A design review of an antibody Fv against a DUF4936 domain-containing protein

The target is a DUF4936 domain-containing protein from an unclassified member of the Betaproteobacteria, and the binder is an antibody Fv.

Target sequence: MNYYVYYKLDPQAVLVARSRINELFEKIQQQFGVQGRWMRRRDDPTTYMEVYEGVKDETAFEAVMATEGPAVAPNRRLERFVSA
Starting binder, VH and VL: VH: EVQLVESGAEVKKPGASVKVSCKASGYTDGYDEIHWVRQAPGQRLEWMGWIYIYSDLKKYSQKFQDRVTITRDTSASTAYMELSSLRSEDTAIYYCARLTYEESQTSGINLYVVRDYWGQGTLVTVSS VL: QSALTQPASVSGSPGQSITISCTGTSSDVEYIGVLSWFQQHPGKAPKLMLYDVKYRASGVSSRFSGSKSGNTASLTISGLQAEDEADYYCSSPTKDSPPVFGGGTKLTVL

Computed backbone of the complex, before any changes:
Amino acid sequence: MNYYVYYKLDPQAVLVARSRINELFEKIQQQFGVQGRWMRRRDDPTTYMEVYEGVKDETAFEAVMATEGPAVAPNRRLERFVSA
Amino acid sequence: EVQLVESGAEVKKPGASVKVSCKASGYTDGYDEIHWVRQAPGQRLEWMGWIYIYSDLKKYSQKFQDRVTITRDTSASTAYMELSSLRSEDTAIYYCARLTYEESQTSGINLYVVRDYWGQGTLVTVSS
Amino acid sequence: QSALTQPASVSGSPGQSITISCTGTSSDVEYIGVLSWFQQHPGKAPKLMLYDVKYRASGVSSRFSGSKSGNTASLTISGLQAEDEADYYCSSPTKDSPPVFGGGTKLTVL
């Protein structure tokens, strides 16, 4: 399963979110063997996206995202994608 | 390679305005934020504001918000800081800075590492 | 009023370790976790040494390390060298305003 998680961050919240995204990515790699990516929308720098591809244990991954994700940003939208 | 080149030193009278330019060269995948920081002789660094170079998203420090205007020219990869109603205590070196957040892969983990780039500083002298 | 408090000066001899502290208010606890350290030599622009308390910026020697406890962040320089003589500034965002710098600490290497 491929996960795309997006949200908005005020500029002041970005510094804190960045520290927490590194910690989240370490945990996701350790537990799921998946490499995360963190991206900012070029034309709207308040919009951010986390990308996690090739997740096998969906139930465990989504539980970790629900528990640990809010430390990065509130009001997270999680979308599930498969190869077209 | 990312480089920041600032405009030359300026001498101004009280009540005038100054506009310092900061030309960025090179492109990186990351945040393209230009920060403005000043330092008066023998004083601490002071953060003035920032602008995101690809949009009009910007933030000013409360101390300067009534006198500072930060703008951009995206086609020239240049940011500008204009400080109005100059006083003698505005005599300082004005720096532009760019902080980028670059991916660094370690043991299959993307970590976002910070790298900083600074202009050479622009001396603005305000004297009667 | 945002205040990051640093000692005015610290000194050490070549080869020693020294620590520079940066203390915020109790309302700054969340933002101490994203504190940065900058080095500035006379007449030069600042250079980022550490970000997010403990992570070294690109190209920074492993002699530079960082930690925090409560509202206090610490920069530790081991194996002091003459080129470490500089001003050191901590900087962090605040809850309601843009980032601020501490007052700076002058490091003298004797």

No laboratory measurement of binding informs this review; the structures and the outcomes alike are computed. Numbering runs sequentially along each chain, so it doesn't follow an antibody scheme. Binder residues carry a VH or VL label, and the other residues belong to the target.

The site is built mainly from target helix residues between Pro11 and Gln29, flanked by strand residues Arg37, Trp38, Arg40 and Tyr48 and by loop residues Gln35, Gly36, Arg42 and Pro45. It mixes apolar surface (Val14, Leu15, Ile21, Phe25, Trp38) with a good deal of positive charge (Arg18, Arg20, Arg37, Arg40). In the starting model, the heavy chain's CDR-H3 covers much of the helical surface and the strand beside it, CDR-H1 and CDR-H2 reach Arg40, Pro11 and Pro45, and the light chain sits over Leu15, Val16 and Ser19. Each variant below carries one mutation and is compared with the incumbent, the best design so far.

The first variant carries VL Gly33Arg, in CDR-L1. The glycine has no side chain to offer and only just reaches the target's Ser19. Were the binder to take on VL Gly33Arg, the predicted result would be an improvement in binding, and the variant becomes the incumbent. The modelled arginine hydrogen-bonds to Ser19, forms a salt bridge with Glu23 and lies against Arg20. That last neighbor has the same charge, but the pairing with Glu23 probably outweighs it.

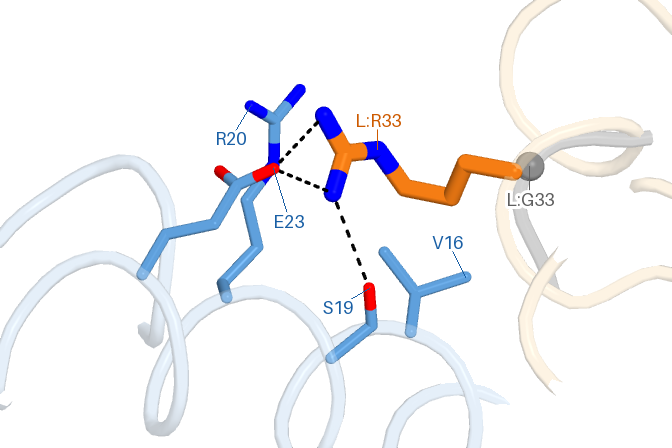
VL Gly33Arg in close-up, with the old side chain in gray, the new one in orange and the target's Val16, Ser19, Arg20 and Glu23 in blue. Each close-up shows one of several predicted models, with close polar atoms joined by dashes; only those that persist from model to model count as bonds in the text.

Next comes VH Tyr112Leu, in CDR-H3. The tyrosine's backbone hydrogen-bonds to the target's Arg18 and Asn22, while its side chain hydrogen-bonds to the backbone of Trp38; the residue also packs against Arg18, Ile21, Phe25 and Trp38. The predicted grip of this variant on the target loosens, and the incumbent stays. The model places the variant without confidence, so its contacts can't be read. A likely reason is that leucine has no hydroxyl with which to replace the side-chain hydrogen bond to Trp38.

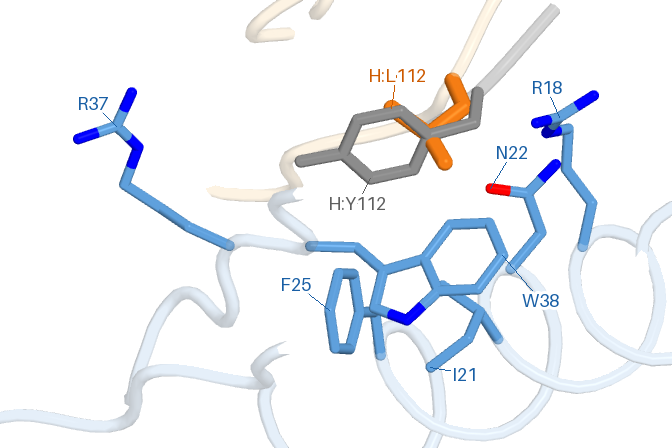
VH Tyr112Leu in close-up, with the target's Arg18, Ile21, Asn22, Phe25, Arg37 and Trp38.

The next variant carries VH Ile109Gln, also in CDR-H3. The isoleucine lies against the target's Phe25, Glu26 and Gln29. For this variant, predicted affinity relative to the incumbent falls by a large margin, and the mutation is dropped. Again there is no trustworthy pose from which to read new contacts. Glutamine is close to isoleucine in size but polar, which probably suits the surface of Phe25 poorly.

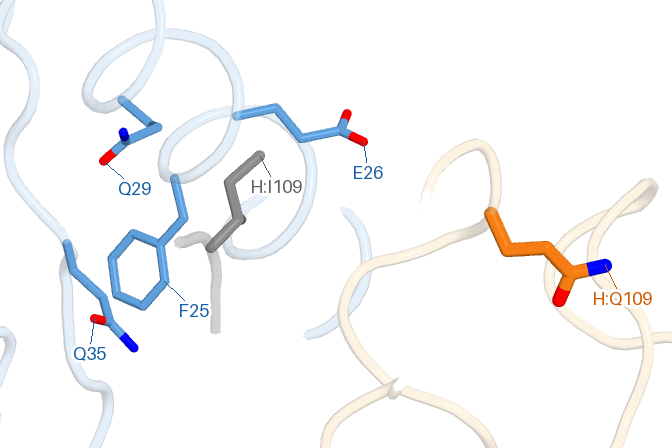
VH Ile109Gln laid onto the earlier design's pose, with the target's Phe25, Glu26, Gln29 and Gln35.

VH Tyr112Arg returns to the tyrosine that bonds to Arg18, Asn22 and Trp38, this time with a long, charged replacement. The mutation is predicted to render the binder less potent at binding the target, and the incumbent stands. The modelled arginine keeps the backbone hydrogen bond to Asn22 and the packing on Trp38, but the remaining contacts go, and VH Val114 nearby lets go of Arg18. Arginine can hydrogen-bond in principle, yet the model shows no side-chain bond to Trp38, and that loss may be what costs it.

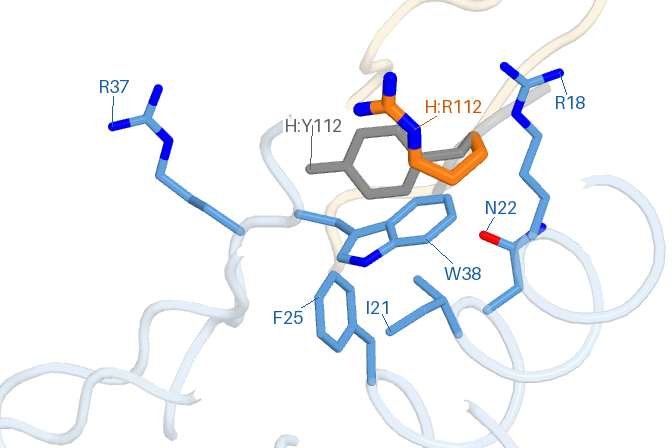
VH Tyr112Arg in close-up, with the target's Arg18, Ile21, Asn22, Phe25, Arg37 and Trp38.

VH Tyr101Phe, in CDR-H3, removes a single hydroxyl. In the incumbent, the tyrosine packs on the target's Val14, Leu15 and Arg18. VH Tyr101Phe is a large predicted gain for binding, and the variant becomes the incumbent. The phenylalanine holds all three contacts and adds Trp38. The likely reason is that a purely apolar ring suits the apolar side chains here better than one carrying a polar group.

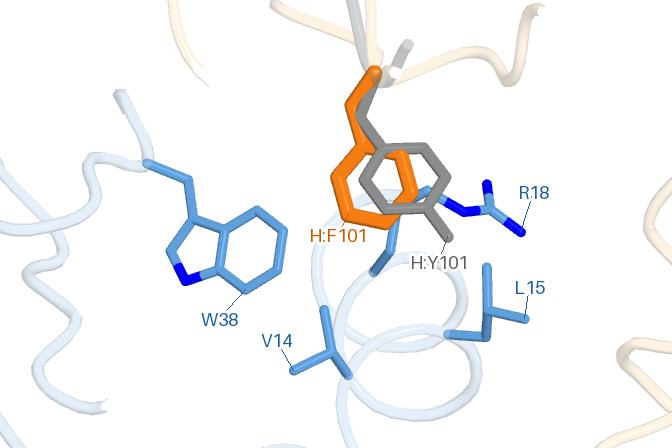
VH Tyr101Phe in close-up, with the target's Val14, Leu15, Arg18 and Trp38.

VL Val34Ala, in CDR-L1, trims a side chain that rests on the target's Leu15 and Val16. Were the binder to take on this mutation, the predicted result would be a loss of binding, so the incumbent is kept. The alanine still touches both residues, and VL Arg33 gains contact with Val16. Against that, VL Glu30 loses Val16 and VH Tyr31 loses Arg40. Alanine's smaller side chain probably fills the space against Leu15 and Val16 less well.

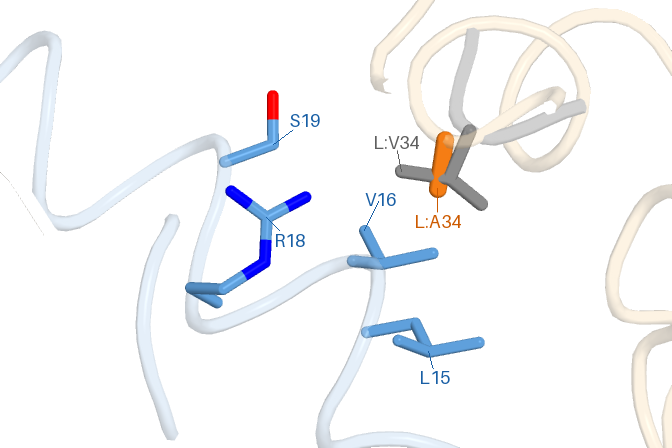
VL Val34Ala in close-up, with the target's Leu15, Val16, Arg18 and Ser19.

VL Asp52Arg, in CDR-L2, reverses a charge. The aspartate forms a salt bridge with the target's Arg18. The predicted grip of the variant loosens greatly, and the incumbent is unchanged. The model gives no reliable pose, so the new contacts remain unknown. The change does remove the negative partner of Arg18 and put a positive charge in its place, which is a probable cause.

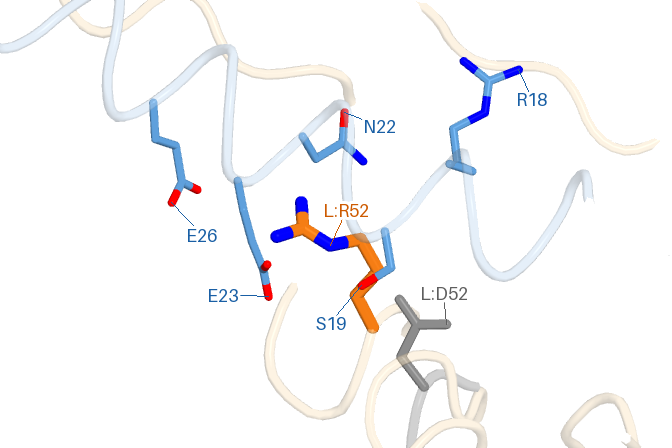
VL Asp52Arg in close-up, with the target's Arg18, Ser19, Asn22, Glu23 and Glu26.

VH Tyr112Val puts a small, branched apolar side chain where the tyrosine bonds to Arg18, Asn22 and Trp38 and packs on Ile21 and Phe25. For this variant, predicted affinity relative to the incumbent falls steeply, and the mutation is not carried forward. The valine packs on Arg18 and Trp38 and keeps the backbone hydrogen bond to Asn22. Elsewhere, VH Tyr31 loses Arg40 and VH Asn110 loses its hydrogen bond to Gln35. Like leucine, valine can't make the side-chain hydrogen bond to Trp38, which probably contributes.

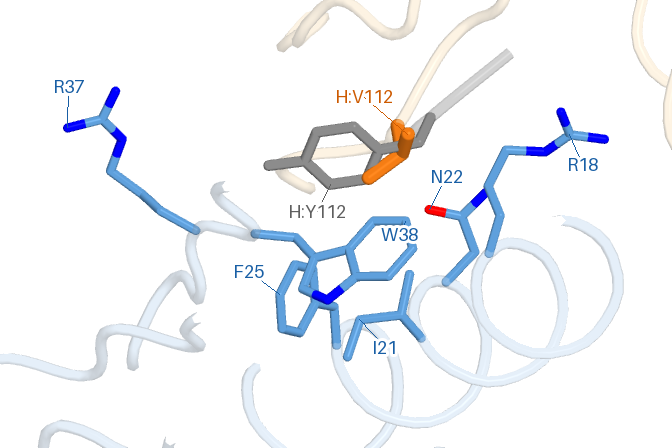
VH Tyr112Val in close-up, with the target's Arg18, Ile21, Asn22, Phe25, Arg37 and Trp38.

VH Val114Glu, in CDR-H3, introduces a negative charge at a residue that packs on the target's Arg18. The mutation is predicted to render the binder neither more nor less potent at binding the target, and the incumbent stays. The glutamate keeps the packing and adds a salt bridge with Arg18, and VH Glu33 picks up one with Arg40. In exchange, the backbone of VH Tyr112 loses its hydrogen bond to Arg18, which may offset the gains.

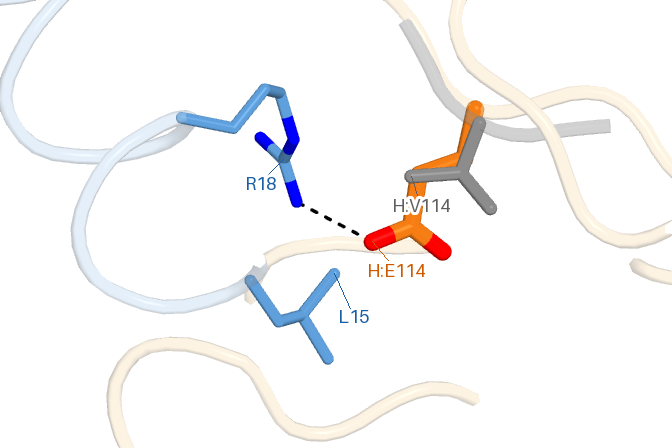
VH Val114Glu in close-up, with the target's Leu15 and Arg18.

VL Asp96Ser, in CDR-L3, swaps a charged side chain for a small polar one at a position with no steady contact to the target. VL Asp96Ser is predicted to be binding-neutral, and the incumbent is kept. The serine makes no steady contact either, which fits the absence of any effect.

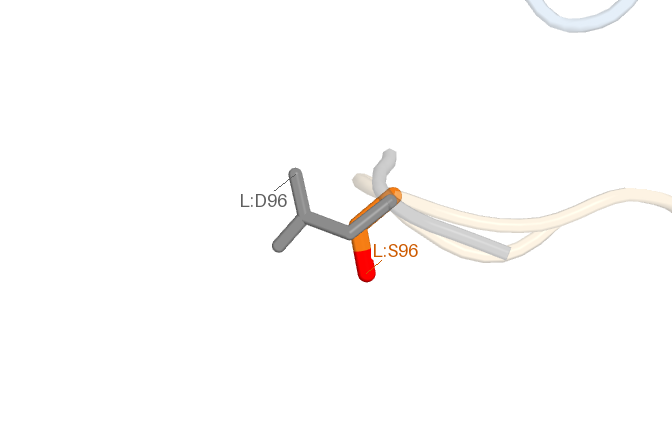
VL Asp96Ser in close-up, with no target residue near enough to be drawn.

VH Tyr112Trp keeps an aromatic side chain, but a larger one, at the position bonded to Arg18, Asn22 and Trp38. Were the binder to take on this mutation, the predicted result would be a loss of binding, and the incumbent stands. The tryptophan keeps both backbone hydrogen bonds and packs on Arg18 and Trp38, but contact with Ile21 and Phe25 goes, as does the side-chain hydrogen bond to Trp38. VH Tyr31 also loses Arg40, and VH Trp50 loses Pro11. An aromatic ring alone seems not to be enough here; the missing hydrogen bond is again a plausible cause.

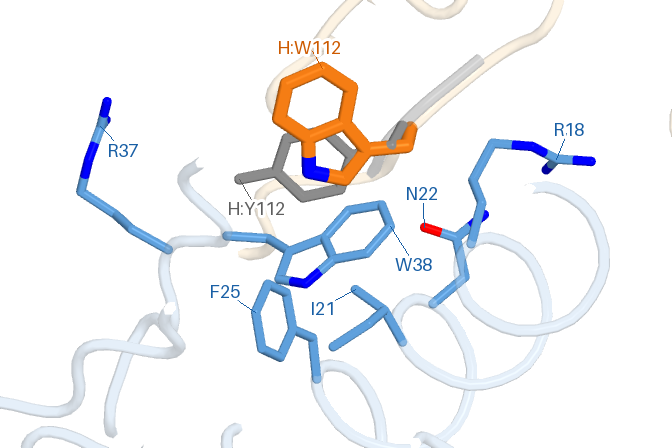
VH Tyr112Trp in close-up, with the target's Arg18, Ile21, Asn22, Phe25, Arg37 and Trp38.

VL Asp52Trp replaces the aspartate that is salt-bridged to the target's Arg18 with a large, uncharged ring. The predicted grip of this variant loosens greatly, and the incumbent stays. The tryptophan packs on Arg18 and Ser19, and VH Phe101 gains Ile21 but gives up Val14 and Leu15, while VH Tyr31 loses Arg40. Contact with Arg18 survives, so the lost negative charge is the likelier problem.

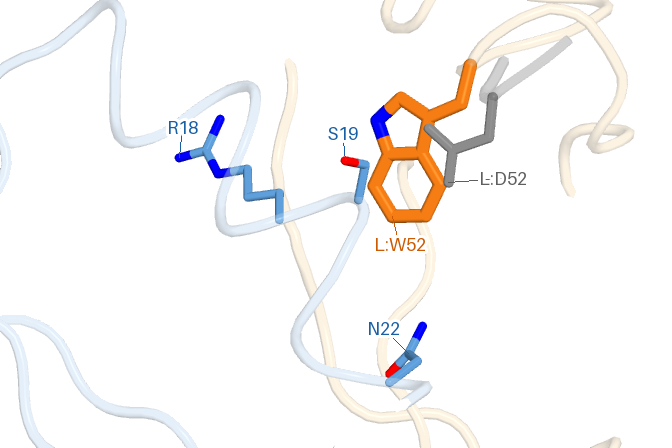
VL Asp52Trp in close-up, with the target's Arg18, Ser19 and Asn22.

VL Tyr51Phe, in the framework, removes a hydroxyl from a residue at the very edge of the interface, only just within reach of the target's Arg18. For this variant, predicted affinity relative to the incumbent stays level, and the incumbent is kept. The phenylalanine has the same marginal contact, so the hydroxyl probably does little for binding.

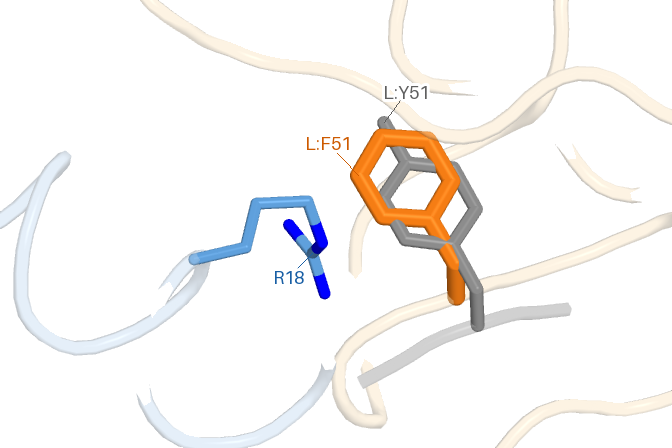
VL Tyr51Phe in close-up, with the target's Arg18.

VH Phe101Thr replaces the ring that packs on the target's Val14, Leu15, Arg18 and Trp38 with a short, partly polar side chain. The mutation is predicted to render the binder less potent at binding the target, and the phenylalanine is retained. The threonine reaches only Arg18, and the backbone of VH Tyr112 loses its hydrogen bond to that same residue. Threonine is probably too small to cover the apolar neighbors.

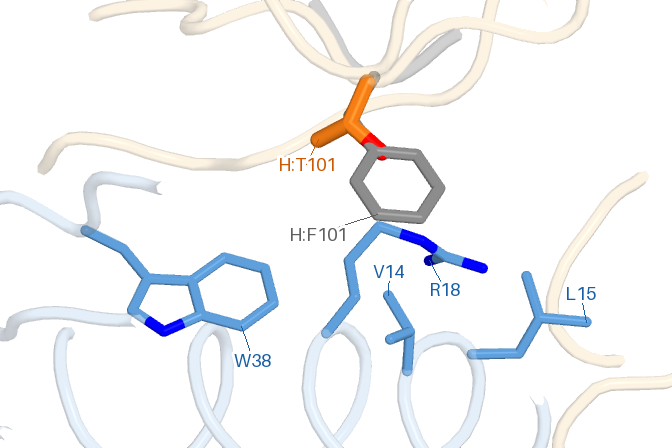
VH Phe101Thr in close-up, with the target's Val14, Leu15, Arg18 and Trp38.

VL Arg33Tyr replaces the arginine that hydrogen-bonds to the target's Ser19, pairs with Glu23 and lies against Arg20. VL Arg33Tyr is a large predicted loss for binding, and the incumbent is unchanged. No confident placement exists for the variant, so its contacts can't be described. Tyrosine has no positive charge to pair with Glu23, which probably explains at least part of the drop.

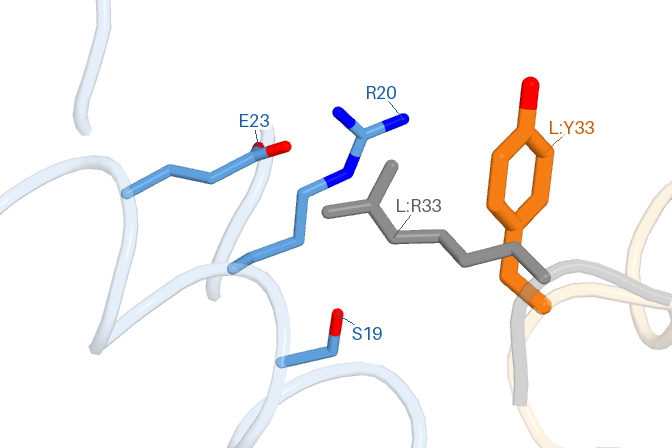
VL Arg33Tyr laid onto the earlier design's pose, with the target's Ser19, Arg20 and Glu23.

VH Tyr52Gln, in CDR-H2, exchanges an aromatic side chain that packs on the target's Pro45 for a smaller polar one. Were the binder to take on this mutation, the predicted result would be an improvement in binding, and the variant becomes the incumbent. The glutamine itself does little, just reaching Pro11. The neighboring VH Tyr54 now packs on Arg40 and Pro45, and the backbone of VH Asp29 hydrogen-bonds to Arg40, while VH Tyr31 loses Arg40 and VL Pro93 loses Leu15. The smaller side chain may leave room for VH Tyr54 to take over at Pro45.

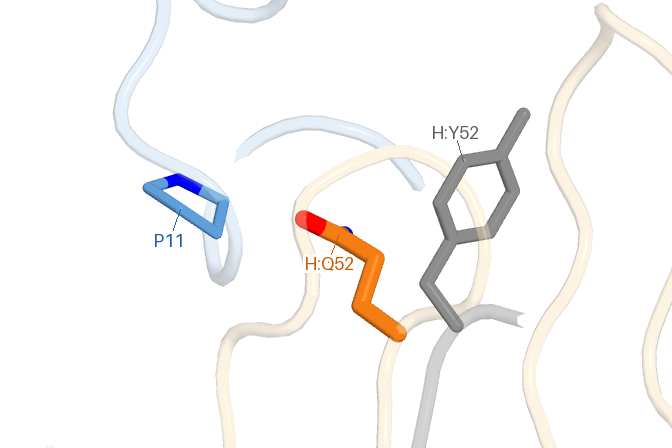
VH Tyr52Gln, with the old binder laid onto the new pose, and the target's Pro11.

VL Lys95Leu, in CDR-L3, removes a positive charge from a residue that has only a marginal contact with the target's Gln12. The predicted grip of the variant loosens greatly, and the incumbent is kept. The leucine has no steady contact. Around it, VL Asp52 gains Ser19, VL Tyr55 a hydrogen bond to Glu26 and VL Pro93 contact with Leu15, whereas VH Asp29 loses its bond to Arg40, VH Ser55 loses Pro45 and VH Phe101 loses Val14. These mixed changes don't account for so large a drop.

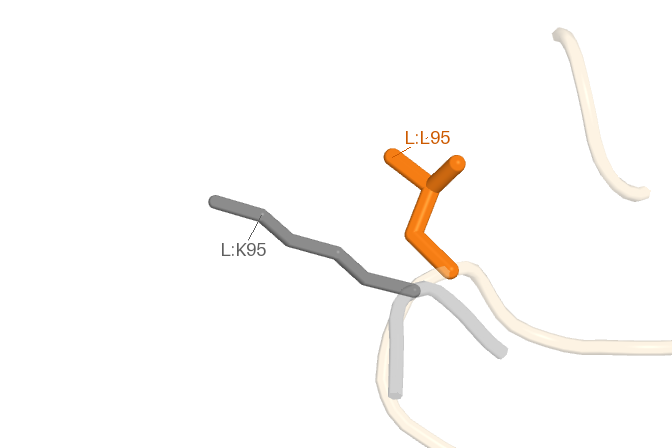
VL Lys95Leu in close-up, with no target residue near enough to be drawn.

VH Ile109Val shortens the side chain that rests on the target's Phe25, Glu26 and Gln29. For this variant, predicted affinity relative to the incumbent stays level, and the isoleucine is kept. The valine touches the same three residues. Both side chains are branched and apolar, which is probably what matters most here.

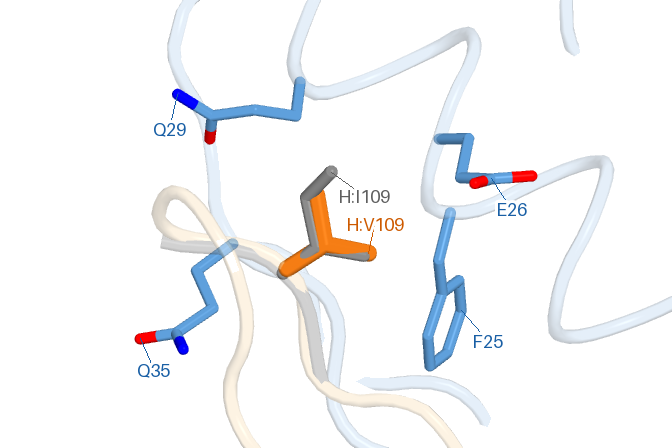
VH Ile109Val in close-up, with the target's Phe25, Glu26, Gln29 and Gln35.

The best design overall is therefore the starting binder with VL Gly33Arg, VH Tyr101Phe and VH Tyr52Gln. It is predicted to bind far better than the start, and its modelled interface is confident.

Final binder, VH and VL: VH: EVQLVESGAEVKKPGASVKVSCKASGYTDGYDEIHWVRQAPGQRLEWMGWIQIYSDLKKYSQKFQDRVTITRDTSASTAYMELSSLRSEDTAIYYCARLTFEESQTSGINLYVVRDYWGQGTLVTVSS VL: QSALTQPASVSGSPGQSITISCTGTSSDVEYIRVLSWFQQHPGKAPKLMLYDVKYRASGVSSRFSGSKSGNTASLTISGLQAEDEADYYCSSPTKDSPPVFGGGTKLTVL

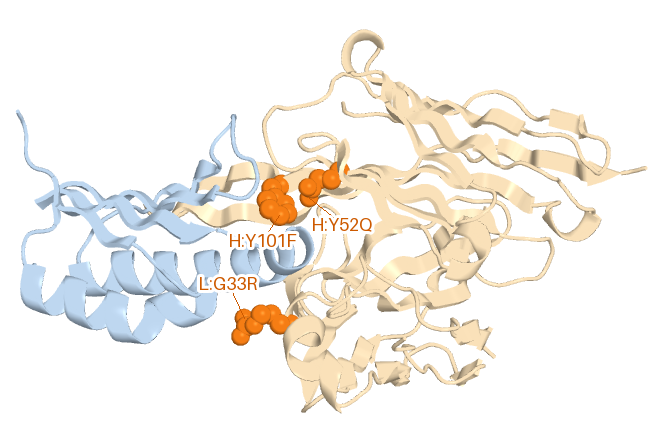
The whole final complex, with the target in pale blue, the binder in pale orange and the side chains that differ from the start as orange spheres.

What this target wants, as far as the predictions go, is an apolar center with well-placed charge beside it. At VH 101 they favor phenylalanine, which covers Val14, Leu15, Arg18 and Trp38; tyrosine and threonine both do worse. At VH 112 they favor tyrosine over leucine, valine, arginine and tryptophan, so neither bulk, charge nor an aromatic ring is enough by itself, and the side-chain hydrogen bond to Trp38 is the feature most likely to matter. At VH 109 they favor a branched apolar side chain against Phe25, isoleucine or valine alike, and count heavily against glutamine.

On the light chain, the predictions favor matching the target's charges. Arginine at VL 33 suits Ser19 and Glu23 better than glycine or tyrosine, and aspartate at VL 52 suits Arg18 far better than arginine or tryptophan. Valine at VL 34 is preferred to alanine. Lysine at VL 95 is best left alone, though the contacts don't say why.

Other positions are more forgiving or less certain. VH Val114Glu, VL Tyr51Phe and VL Asp96Ser make no predicted difference, and the first is a reminder that a new salt bridge need not bring a net gain. Glutamine is preferred to tyrosine at VH 52, but the evidence is one variant whose benefit seems to come through its neighbors. The things to avoid are polar or undersized side chains against the apolar patch, and the loss of negative charge opposite Arg18 or of positive charge opposite Glu23.